The target is S-adenosylmethionine decarboxylase from Bacteroidota.

Target sequence: MSYIPGLHILAEIITEEQYLLEEFSSLKEYLNELVKRYELTEVGQVFHNFQPAGFTGVLCLTESHISIHTWPENHLLTLDIYLSNYQKQNDQKARDIFENLKIFFRAKSFNVQEIKR

Starting minibinder sequence: DEAREFLATLLRMLDYFPPDEVAHIFLQFAAQMERRGQGGDGPSPEQVERVRAAMDEDDETARERIRAVLEEILQ

Computed backbone of the complex, before any changes:
């Protein structure tokens, strides 16, 4: 069976809505809805709020993950979306999830890089 | 605490995910801890470098080295 690289989206998003970057609860709820919408198989999640503000969140999926790291003082978050293509083609799903997260964070601007791996 | 729980979860993930992905998440977490002035409660610079260096090894070696670092922190 030949290996089909998955899509890894690496992004930096700038948002004027600093409150979205301060603690993880609203993002956690949103990610749970995305898991259902895109029929992802979640194996776990881990979130951590830093003091005085900022968070890291990782959603663990079957051979895949979504991670978010926020820097409220810079109005910045970094985002990684990796969806494996082991069993089916997931590239568009990864891009769709990225679009949803841009909307959630009220992206003002962003830089994005796509890598097949 | 939450930081320890985060790192304990990374240790568990090491059994299921490529070690370079676990290392990447670890390194981002450590950078966040350091940036926020919480580096004293997080991985030491020596531990961070061991994980970074492990990414240059094969997966089996990398997994063993990253596991050792995480177990050290969680002791």
């Amino acid at each position: 069976m030949s290996y089909i690289p998955g899509l890894h989206i690496l992004a930096e998003i700038i948002t004027e809505e600093q409150y979205l970057l301060e603690e993880f609860s609203s993002l956690k709820e949103y990610l749970n809805e995305l898991v259902k919408r895109y029929e992802l198989t979640e194996v776990g999640q881990v979130f951590h709020n830093f003091q005085p503000a900022g968070f890291t969140g990782v959603l663990c999926l079957t051979e895949s993950h979504i991670s978010i790291h926020t820097w409220p003082e810079n109005h910045l978050l970094t985002l990684d979306i990796y969806l494996s293509n082991y069993q089916k083609q997931n590239d568009q799903k990864a891009r769709d999830i990225f679009e949803n997260l841009k909307i959630f964070f009220r992206a003002k601007s962003f830089n994005v890089q796509e890598i097949k791996r | 605490d939450e930081a320890r729980e985060f790192l304990a979860t990374l240790l568990r993930m090491l059994d299921y995910f490529p070690p370079d992905e676990v290392a990447h998440i670890f390194l981002q977490f450590a950078a966040q801890m350091e940036r926020r002035g919480q580096g004293g409660d997080g991985p030491s610079p020596e531990q961070v470098e061991r994980v970074r260096a492990a990414m240059d090894e094969d997966d089996e070696t990398a997994r063993e080295r990253i596991r050792a670092v995480l177990e050290e922190i969680l002791q």

All structures and binding effects described here were predicted by computer, and none was measured in an experiment.

Trial 1 made the binder edits E21→Y and F29→M, both in helix 2. The design ranked lower than the parent, the best design so far. E21 had hydrogen-bonded to target H65 and formed a salt bridge with R117, while F29 had rested against target H48 and F50. The variant could not be placed reliably on the target. Losing either the negative charge or the aromatic ring could have been responsible.

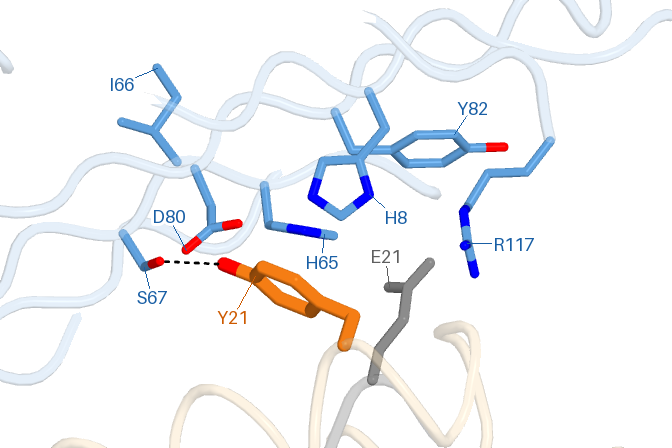
E21→Y near target H65 and R117, with the old side chain in gray, the new one in orange and target residues in blue. The close-ups each come from a single predicted structure, whose polar contacts are dashed; only those that persist from model to model count as bonds in the text.

Trial 2 combined E2→K and T9→A in helix 1, and the ranking was essentially unchanged. Position 2 only grazed target H48 with either charge, and alanine at position 9 still met target V46. The similar contacts may explain the tolerance. The parent was retained.

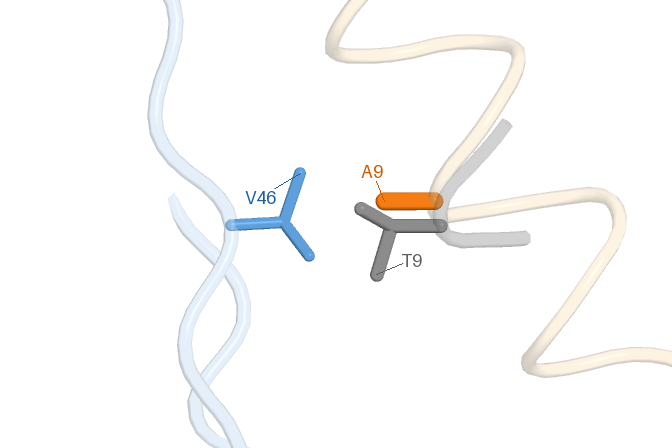
T9→A beside target V46.

In trial 3, F29→N and R36→M were predicted to weaken binding. R36, in helix 2, had lain against target F50, hydrogen-bonded to the backbone of A53 and T70, and paired with E73. Methionine cannot supply those polar bonds, and asparagine lacks the broad ring of F29. No dependable binding arrangement emerged, and the effects of the two edits could not be separated.

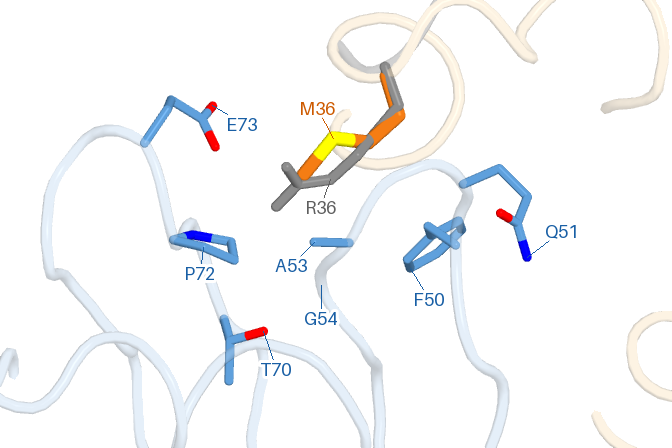
R36→M near target F50, A53, T70 and E73.

Trial 4 tested D20→P, which left the design about level with the parent. The salt bridge from D20, early in helix 2, to target R117 disappeared, and proline made no lasting contact. The bridge seemed dispensable, perhaps because binder E21 also paired with R117. The edit was not kept.

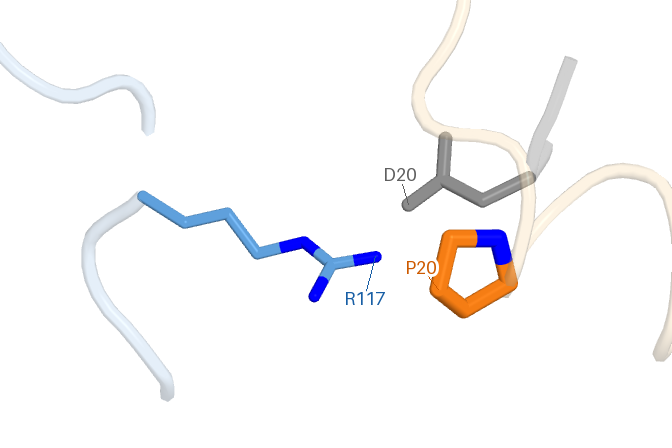
D20→P near target R117.

With A3→K and I25→L in trial 5, the modelled interface deteriorated. A3 in helix 1 had just brushed target H48, and I25 in helix 2 had sat against target V58. The long lysine might have crowded the surface, or leucine's different branching might have fitted poorly, but the variant's position was too uncertain to tell.

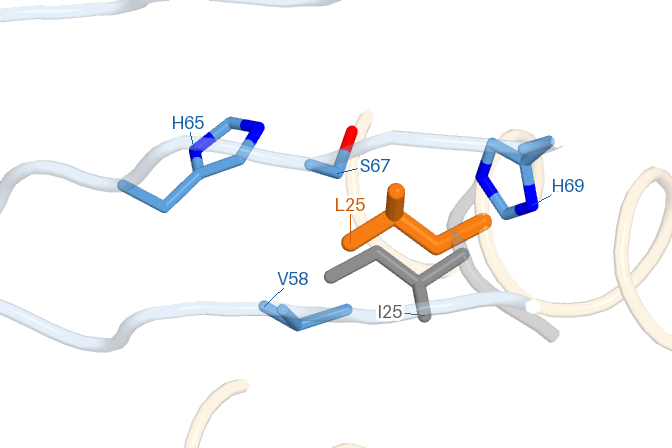
I25→L near target V58, H65, S67 and H69.

Trial 6 introduced R35→L, with no appreciable change in rank. In helix 2, R35 had touched target W71, formed a salt bridge with E73 and hydrogen-bonded to N74. Leucine preserved only the W71 contact, suggesting that a nonpolar surface against the tryptophan was enough here. The parent stayed as it was.

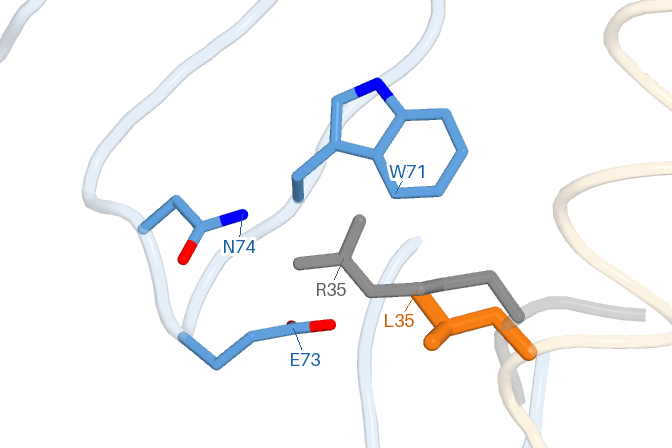
R35→L beside target W71, E73 and N74.

The edit in trial 7 was Q32→I, and it was predicted to impair binding. Q32, in helix 2, had nestled against target F50 and W71 while hydrogen-bonding to the backbone of T70. The variant had no well-defined placement on the target. Isoleucine branches close to the backbone and has no amide, so both shape and hydrogen bonding may have suffered.

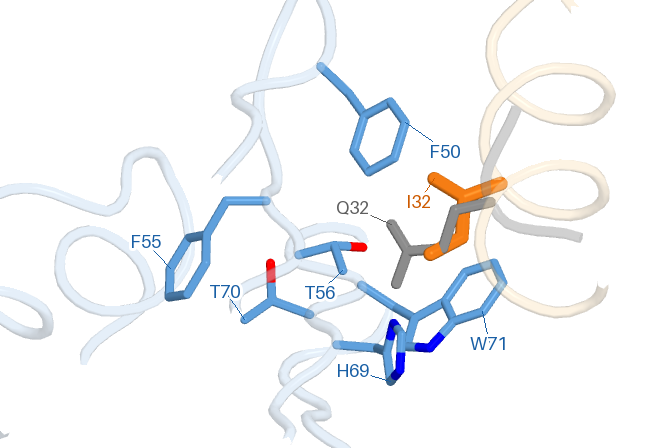
Q32→I among target F50, T70 and W71.

Trial 8 made the edit F6→L, which was predicted to strengthen binding. In helix 1, F6 had contacted V46, T56 and V58 on the target's strands, and leucine kept V46 and T56. Elsewhere, the backbone of binder A3 gained a hydrogen bond to target H48, binder E5 reached target V46, and binder Q28 hydrogen-bonded to target T78. The smaller hydrophobic side chain may have let the helices settle more closely. This design became the parent.

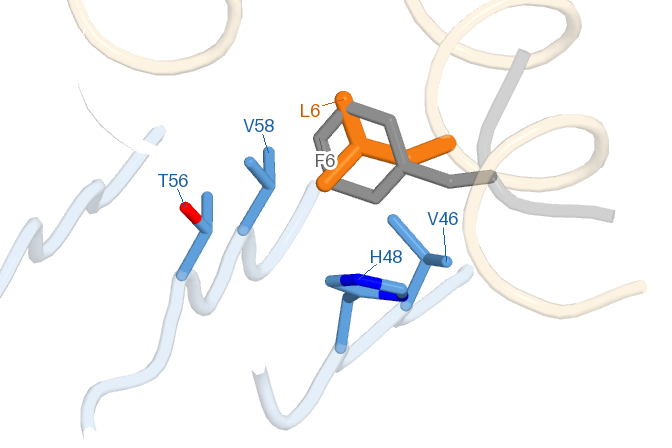
F6→L beside target V46, H48, T56 and V58.

Trial 9 tried Q28→E in helix 2 and was inferior by the score. Glutamate still lay against target H69 but lost the hydrogen bond to T78. Binder A31 also lost contact with target W71, and binder Q32 with target H69 and the F55 backbone. Glutamate cannot donate a hydrogen bond as glutamine can, and its charge may have been unwelcome near target D80.

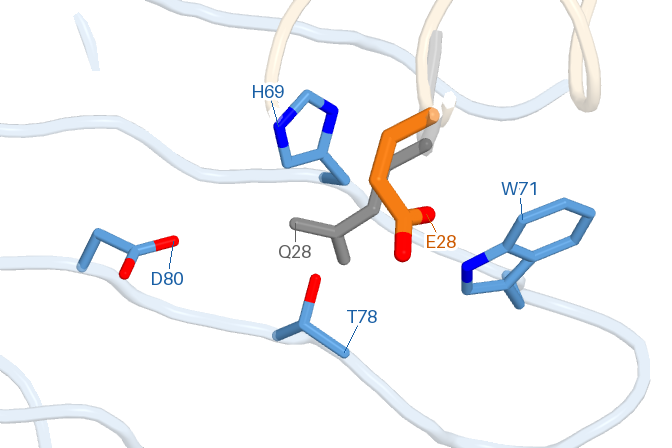
Q28→E near target H69, T78 and D80.

In trial 10, F29→S ranked lower. The phenylalanine had packed against target H48, F50 and T56, whereas serine only skimmed F50, T56 and H69. A contact gained between binder I25 and target V58 did not compensate. The large ring probably filled space that a small polar group could not, consistent with the paired edits that removed it in trials 1 and 3.

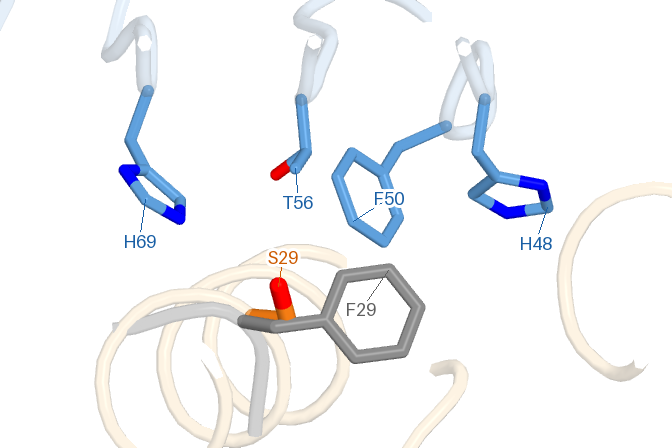
F29→S near target H48, F50, T56 and H69.

Trial 11 paired A31→F with R36→H in helix 2, and binding was predicted to weaken. A31 had fitted against target W71, while R36 had engaged target F50, the A53 backbone and E73. The variant's contacts could not be established. Phenylalanine may have been too bulky, or histidine too short and weakly charged to replace arginine.

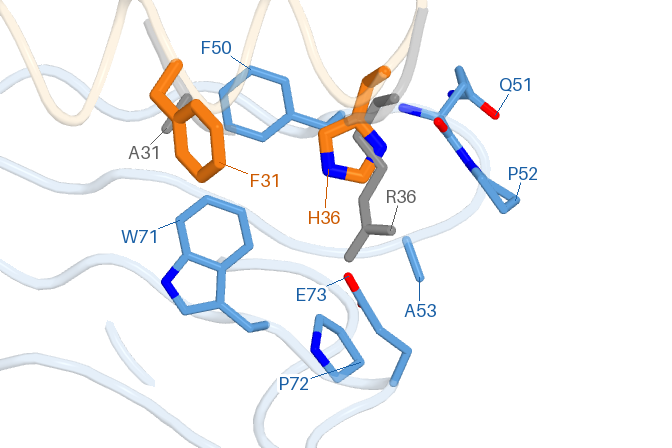
A31→F and R36→H near target F50, A53, W71 and E73.

After E21→D in trial 12, the modelled interface improved greatly. In the parent, E21 had touched target H8, H65 and R117 and formed a salt bridge with R117. Aspartate kept the bridge and the H65 contact and added a hydrogen bond to H65, while binder D20 lost its own bridge to R117. The shorter, less flexible side chain probably held the negative charge in a better position for both partners. The edit was carried forward.

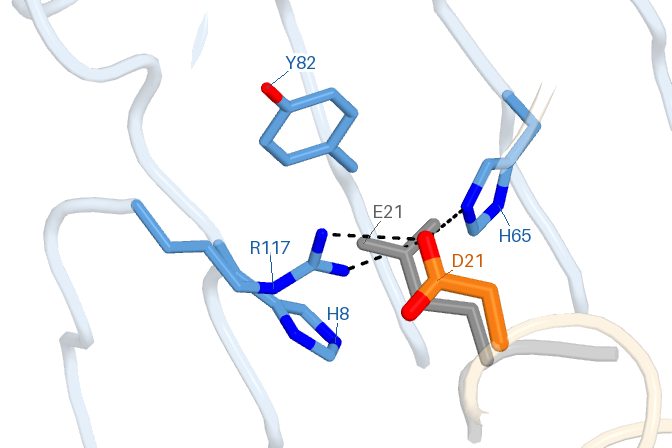
E21→D near target H8, H65, Y82 and R117.

Trial 13 tested Q32→L, which ranked far below the new parent. Leucine retained the packing against target F50, H69 and W71, but lost glutamine's hydrogen bonds to T56 and to the backbone of F55 and T70. The bond from the binder's I25 backbone to target H69 also vanished. Despite its aromatic surroundings, this site apparently needed a polar tip, as the isoleucine variant had suggested.

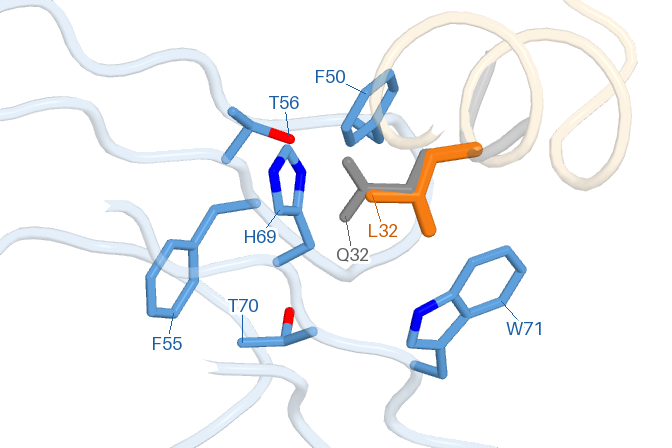
Q32→L among target F50, F55, T56, H69, T70 and W71.

Trial 14 brought E2→D and A3→G to the start of helix 1, and the design was superior by the score. Position 2 went from resting on target H48 to scarcely reaching it, and glycine kept the backbone hydrogen bond that alanine had made to H48. These contacts did not explain the gain, and neither edit was tested alone. Both passed into the parent.

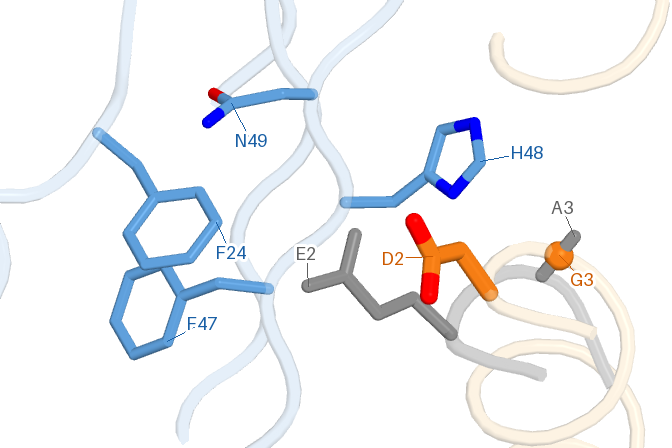
E2→D and A3→G near target F47, H48 and N49.

In trial 15, Q32→K was predicted to impair binding severely. Lysine still lay against target F50, H69 and W71 and bonded to the T70 backbone, but the bonds to F55 and T56 were gone. Binder I25 lost its backbone bond to target H69, and binder A31 left target W71. Polarity alone was apparently insufficient. Glutamine's neutral amide both donates and accepts hydrogen bonds, whereas lysine's charged tip only donates.

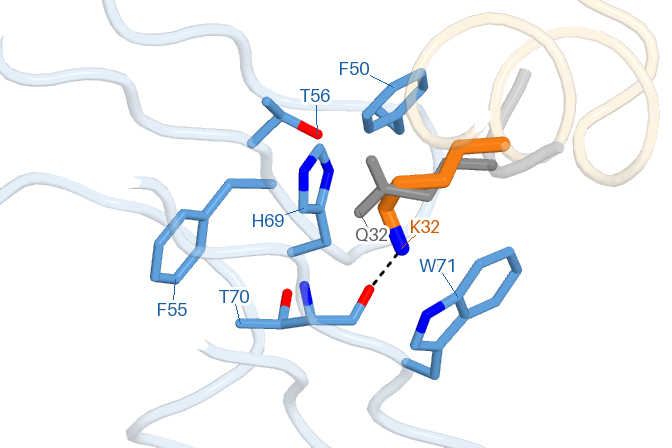
Q32→K among target F50, F55, T56, H69, T70 and W71.

With A31→V in trial 16, the design ranked lower. Valine touched target W71 as alanine had, and binder D2 even gained a hydrogen bond to target H48, so the contacts offered no clear cause. Valine is bulkier and less favorable in a helix. A preference for a small residue here would also fit the phenylalanine variant of trial 11.

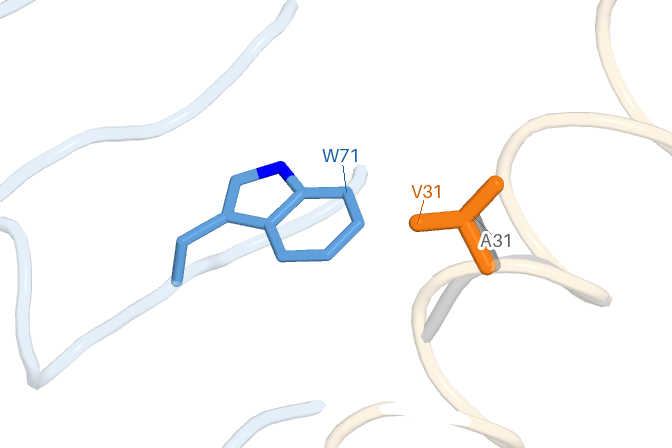
A31→V beside target W71.

Trial 17 combined D20→E and Q28→G, and the modelled interface deteriorated. Neither acid at position 20 held a stable contact with the target. Glycine at position 28 gave up the hydrogen bond to target T78 and only brushed H69 and W71, although the binder's F29 backbone gained a bond to H69. Removing Q28 was the likelier cause, since glutamate there had also lost the T78 bond, but this trial did not isolate it.

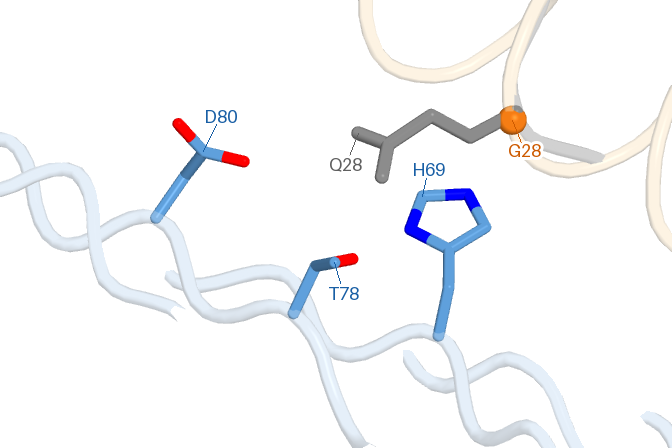
Q28→G near target H69, T78 and D80.

Trial 18 joined L27→Q to Q32→K and was far inferior by the score. Position 27, in helix 2, had no persistent target contact before or after. Lysine again lost the bonds to target F55 and T56, and this time the packing against H69 too. Binder I25, F29 and A31 lost contacts with target H69, T56 and W71, respectively. Q32→K alone had already caused a large drop, so L27→Q need not have contributed.

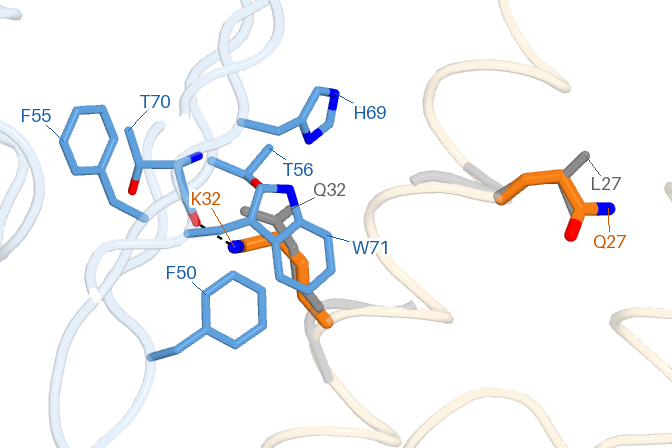
L27→Q and Q32→K, shown with target F50, F55, T56, H69, T70 and W71.

In trial 19, Q28→G together with Q32→K was predicted to weaken binding greatly. Glycine hardly touched target H69 and made no bond to T78, while lysine kept the T70 backbone bond but not those to F55 and T56. Binder I25 and F29 lost their links to target H69 and T56, respectively. A hydrogen bond gained between binder R35 and target N74 did not make up for the losses, and the outcome resembled that of Q32→K alone.

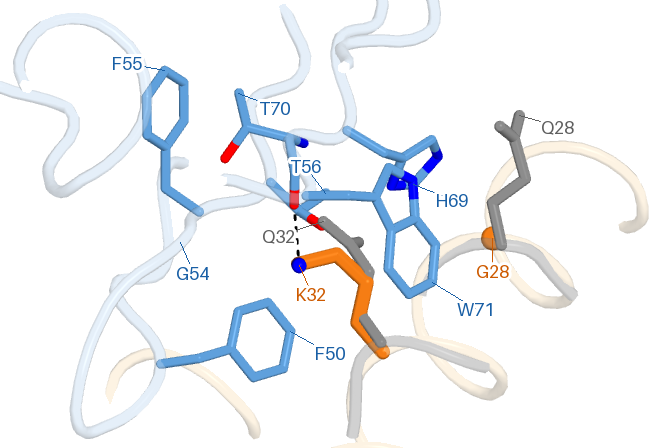
Q28→G and Q32→K, shown with target F50, F55, T56, H69, T70 and W71.

The best design overall was the one from trial 14, carrying E2→D, A3→G, F6→L and E21→D. It ranked far above the starting design, and its interface was predicted with confidence.

Final minibinder sequence: DDGRELLATLLRMLDYFPPDDVAHIFLQFAAQMERRGQGGDGPSPEQVERVRAAMDEDDETARERIRAVLEEILQ

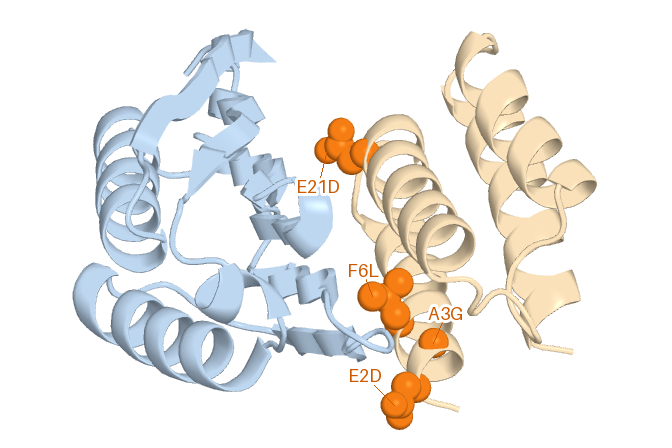
The whole final complex, with the target in pale blue, the binder in pale orange and the side chains that differ from the start as orange spheres.

Against this target, the predictions favor a binder whose helix 2 combines packing with well-placed polar groups. Glutamine is preferred at binder position 32, lying among target F50, H69 and W71 and bonding to T56 and the F55 and T70 backbone. They also favor a short acid at binder position 21 for target H65 and R117, glutamine at 28 for H69 and T78, a large aromatic ring at 29 for H48, F50 and T56, and alanine at 31 against W71. In helix 1, they prefer leucine to phenylalanine at position 6, against target V46 and T56, and favor D2 and G3 as a pair. Binder I25 and R36 look worth keeping, though each was changed only alongside another edit, while positions 9, 20 and 35 appear more tolerant. The changes to avoid, by these predictions, are a small polar residue at 29, added bulk at 31, an acid at 28 and, above all, a hydrophobic or positively charged replacement for Q32.